The binder covers a patch of lipoate--protein ligase from Alcaligenes made of several strands, a loop and part of a helix, where phenylalanines and leucines lie among acidic side chains. The starting design meets this surface with its first two helices. All structures and binding changes described here are computed predictions, unconfirmed by measurement.

Target sequence: MHAEYKVPGGKLVVIDLDVKDHMIEQARLSGDFFLEPPEALSLINQALQGLSVNSSAEEIAAHVSRALPKDIEMFGLDPQAIGVVVRRALA

Starting binder sequence: SLEAERRAMREFLMNGFRTMLSAIADPGTPQEEKEKAVRLLGKRGARLVILFKDLRKVVLDEVREAIEKMKKNGEINEALKAVLKELQEIAANN

## Variant 1: position 20

The bottom line on M to Y at position 20 is far poorer predicted binding than the starting design. In helix 1, the methionine rests against target F34 and F75. With tyrosine, the binder has no reliable placement, perhaps because a rigid ring cannot fit where the flexible chain does.

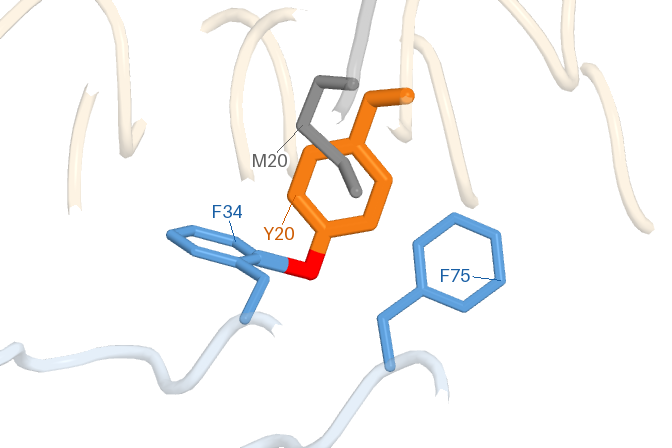
M to Y at position 20 beside target F34 and F75, with the old side chain gray, the new one orange and target residues blue. Dashes in these pictures mark polar contacts in a single prediction; the text goes by what most predictions agree on, which may be fewer bonds.

## Variant 2: position 44

Predicted affinity following R to F at position 44 turns out far lower. This helix 2 arginine touches target F34, hydrogen-bonds to the backbone of target L35 and forms a salt bridge with target E36. Phenylalanine can make neither polar contact, and no dependable complex emerges.

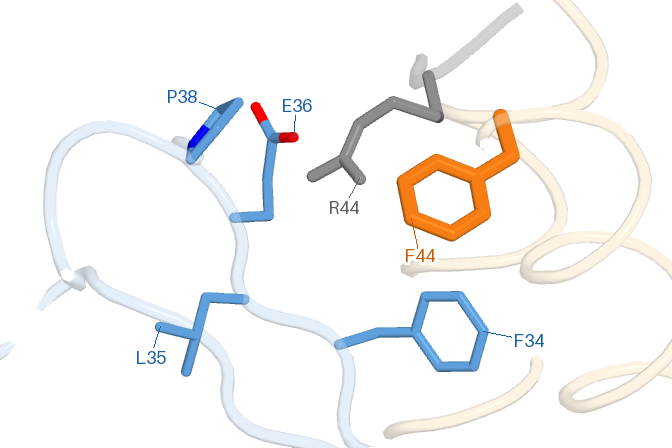
R to F at position 44, with target F34, L35, E36 and P38.

## Variant 3: position 47

R to K at position 47 is worth a look, because it hardly moves predicted binding. Lysine keeps this helix 2 position against target P38 but drops the salt bridge to target E36, while binder R39 loses its bridge to target E73. Neither bridge seems essential here, and the starting design remains the running best.

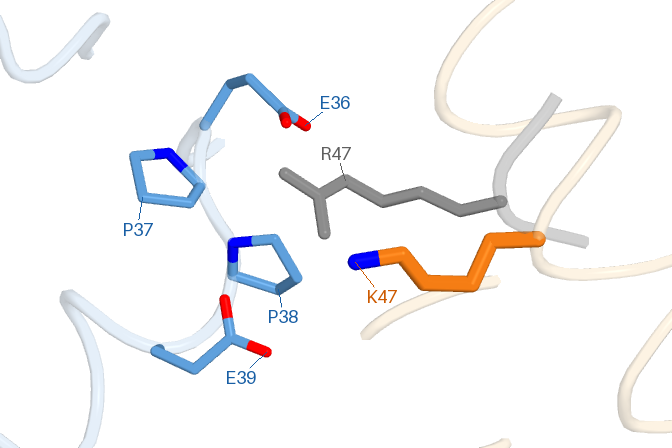
R to K at position 47, with target E36, P37, P38 and E39.

## Variant 4: position 16

Modelling G to I at position 16 places it far below the running best. The helix 1 glycine only grazes target F33 and F34, and isoleucine leaves the binding mode uncertain. Having no side chain probably lets the helix lie close to these rings.

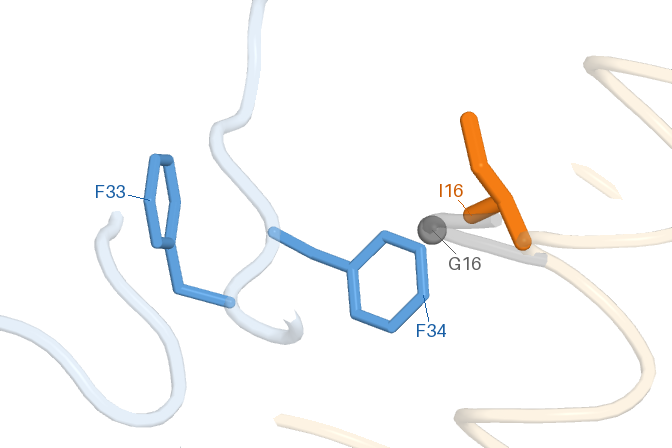
G to I at position 16, with target F33 and F34.

## Variant 5: position 39

As a result of R to H at position 39, predicted affinity is essentially neither gained nor lost. On helix 2, a salt bridge to target E73 becomes a hydrogen bond. New contacts with target M74 and F75 may offset those lost at target D32 and L35. The mutation is not kept.

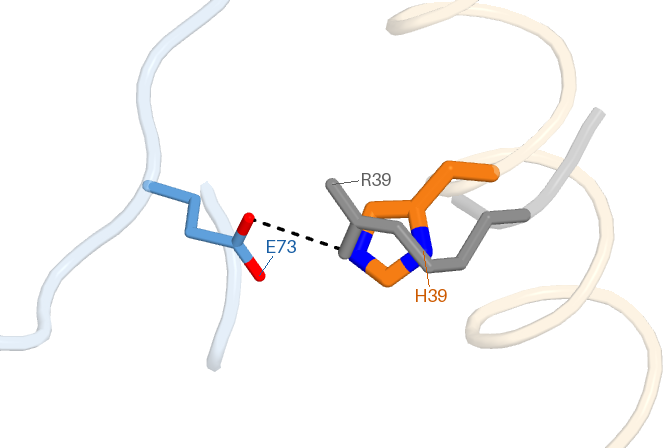
R to H at position 39, with target E73.

## Variant 6: position 40

If the binder acquires L to N at position 40, the complex is expected to be more stable. The helix 2 leucine lies against target F34 and E73. Asparagine keeps the ring contact and hydrogen-bonds to the glutamate, which plausibly suits this partly polar site. Binder R44 also reaches target P38, although binder R39 and R47 lose their bridges to target E73 and E36. This becomes the running best.

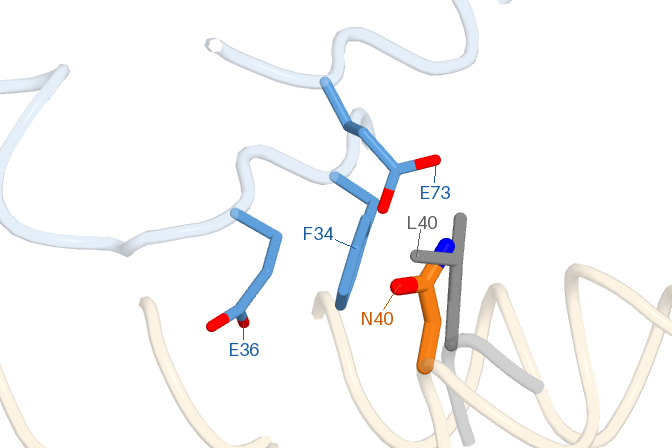
L to N at position 40, with target F34, E36 and E73.

## Variant 7: position 85

The bottom line on K to A at position 85 is that predicted binding is largely unaffected. Neither residue makes a lasting target contact from this site on helix 4, so the result is unsurprising. Lysine stays.

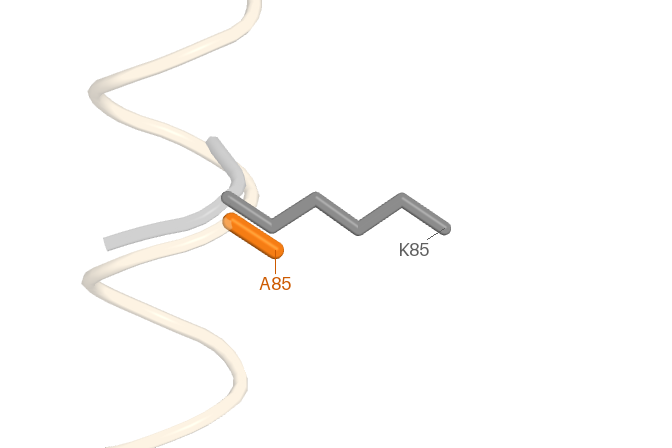
K to A at position 85, with no target residue near enough to draw.

## Variant 8: position 20

Computed affinity after M to L at position 20 turns out about unchanged. Leucine holds on to target F34 but not F75, and binder R44 leaves target P38. Given the tyrosine result, the site appears to prefer a medium-sized aliphatic chain. Methionine is retained.

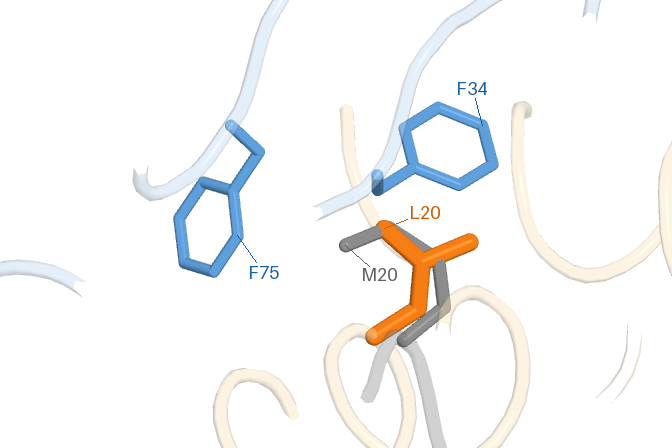
M to L at position 20, with target F34 and F75.

## Variant 9: position 12

F to M at position 12 deserves a look, because it severely impairs predicted binding. From helix 1, the phenylalanine nestles among target F33, L35, P38 and L41. Methionine is also hydrophobic, yet yields no trustworthy complex, suggesting that this cluster needs the ring's breadth and shape.

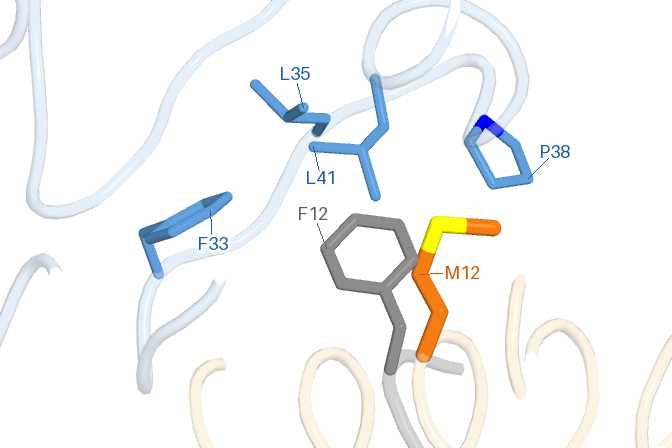
F to M at position 12, with target F33, L35, P38 and L41.

## Variant 10: position 40

The prediction for N to I at position 40 puts it far below the running best. Isoleucine touches target F34, E36 and E73 but gives up the hydrogen bond. The binder shifts, gaining contacts with target M74, F75 and G76 while its F12 loses target F33, L35 and L41. Loosening that hydrophobic anchor probably outweighs the gains.

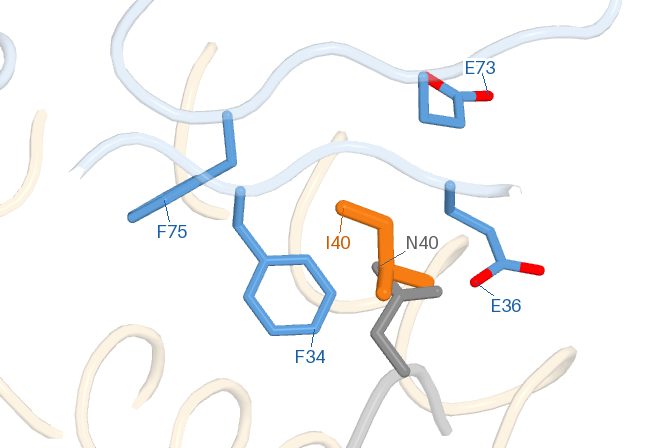
N to I at position 40, with target F34, E36, E73 and F75.

## Variant 11: position 15

With N to Q at position 15, little modelled affinity is gained or lost. In the running best, this helix 1 asparagine only brushes target G31, and the longer glutamine leans on target D32 instead. Either amide seems acceptable, and asparagine stays.

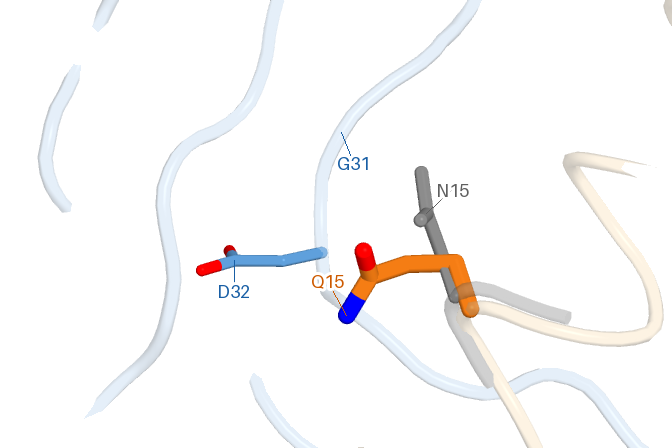
N to Q at position 15, with target G31 and D32.

## Variant 12: position 19

Assuming the binder takes T to L at position 19, the complex is predicted to be much less stable. The helix 1 threonine hydrogen-bonds to the backbone of target D32 and touches target F75. Leucine is larger and has no hydroxyl, and either difference could explain why the binder finds no clear placement.

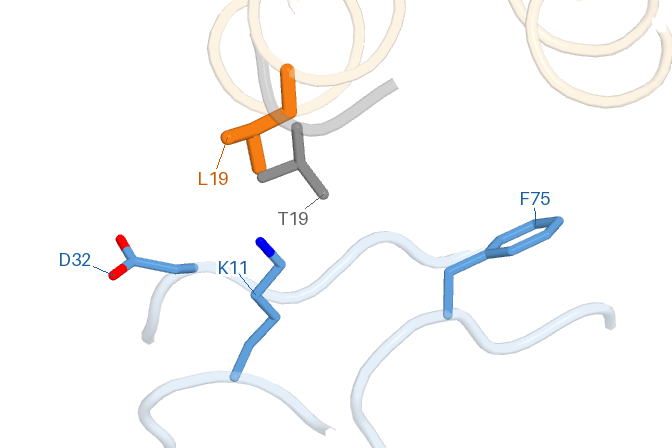
T to L at position 19, with target K11, D32 and F75.

## Variant 13: position 44

The bottom line on R to E at position 44 is improved predicted binding. Glutamate keeps the contact with target F34, gives up those with target L35 and P38, and sets a like charge beside target E36, so its own contacts do not explain the gain.

The benefit may be indirect: binder R47 recovers its bridge to target E36, and binder N15 its hydrogen bond to the backbone of target G31. Against that, binder K43 leaves target E36 and binder R47 loses a bridge to target E39. E44 joins N40 in the running best.

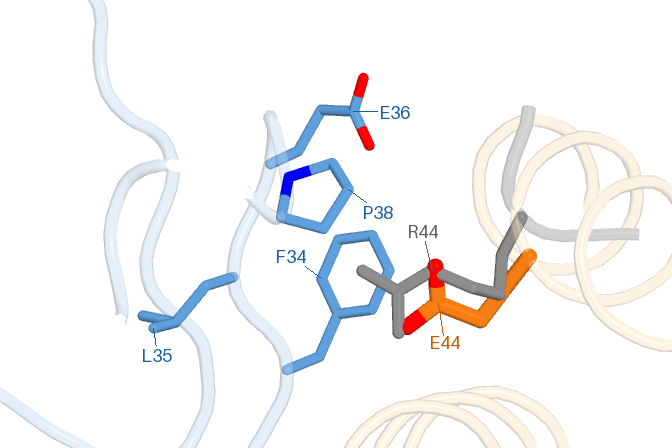
R to E at position 44, with target F34, L35, E36 and P38.

## Variant 14: position 33

Predicted affinity following E to R at position 33 comes out lower. The helix 2 glutamate lies against target F75, whereas arginine makes no persistent contact. The lost packing is the likely cost, and an added positive charge does not make up for it.

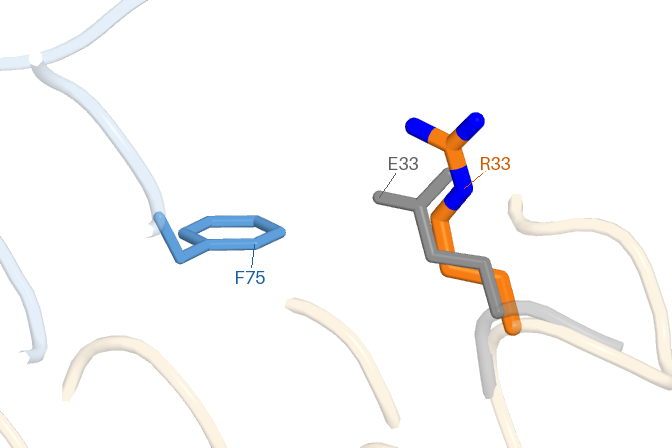
E to R at position 33, with target F75.

## Variant 15: position 47

R to Y at position 47 merits a look, because it greatly weakens predicted binding. Arginine pairs with target E36 and rests on target P38, while tyrosine leaves the binder's position unresolved. Since lysine is tolerated in the starting design without that bridge, ring bulk or loss of positive charge may matter more than the bridge itself.

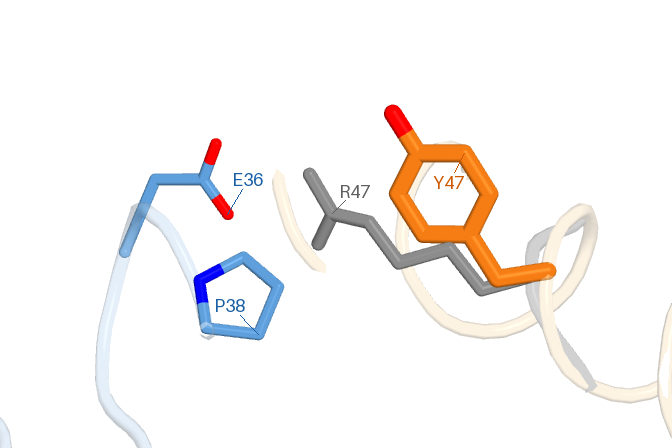
R to Y at position 47, laid onto the earlier design's pose, with target E36 and P38.

## Variant 16: position 44

Modelling E to A at position 44 places it below the running best. Alanine still touches target F34 and removes the like charge near target E36. Elsewhere, new contacts form with target P38, M74 and F75, but binder N15 and K36 lose packing against target G31 and E73, respectively. These mixed changes offer no clear explanation.

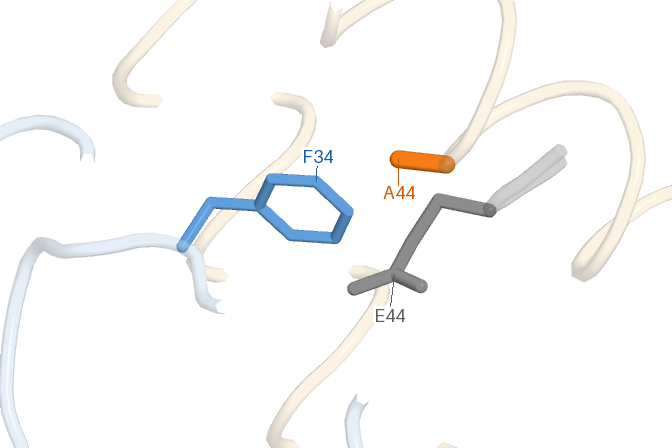
E to A at position 44, with target F34.

## Variant 17: position 23

As a result of A to L at position 23, predicted affinity is lost. Both side chains meet target F75 from helix 1. Leucine's extra bulk adds no new partner and may crowd the ring.

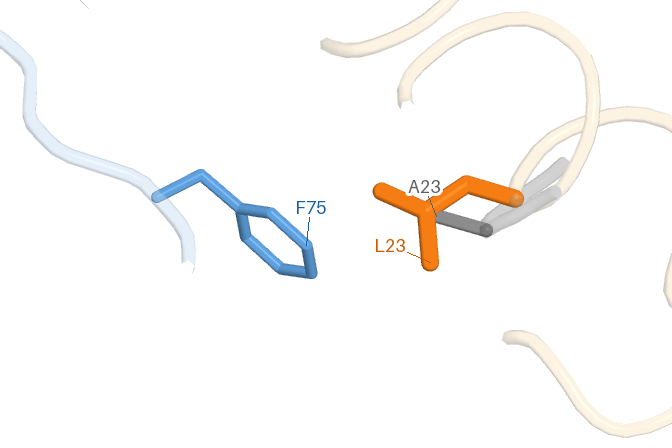
A to L at position 23, with target F75.

## What the target wants

The overall best is variant 13, carrying L to N at position 40 and R to E at position 44. It is predicted to bind far better than the starting design, with a confidently modelled interface.

Final binder sequence: SLEAERRAMREFLMNGFRTMLSAIADPGTPQEEKEKAVRNLGKEGARLVILFKDLRKVVLDEVREAIEKMKKNGEINEALKAVLKELQEIAANN

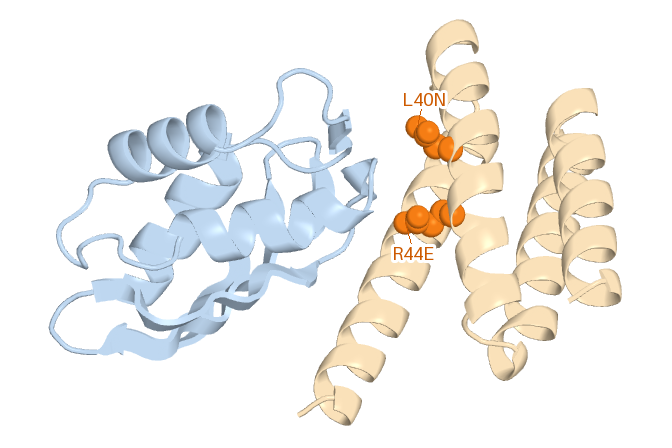
The final complex, with the target pale blue, the binder pale orange and the mutated side chains at positions 40 and 44 as orange spheres.

On binder helix 1, the predictions favor phenylalanine at 12 for the cluster of target F33, L35, P38 and L41, threonine at 19 for the backbone of target D32, and methionine or leucine at 20 against target F34. Positions 16 and 23 do best small, while 15 accepts either amide.

On helix 2, they favor asparagine at 40, serving both target F34 and E73, glutamate at 33 and 44 against target F75 and F34, and a flexible basic residue at 47 near target E36 and P38. Binder positions 39 and 85 tolerate the mutations tried.

The predictions argue against new aromatic rings at 20, 44 and 47, larger aliphatic chains at 16, 19 and 23, and a hydrophobic residue at 40. They also caution against choosing by charge alone: despite the target's acidic side chains, glutamate is favored over arginine at both 33 and 44.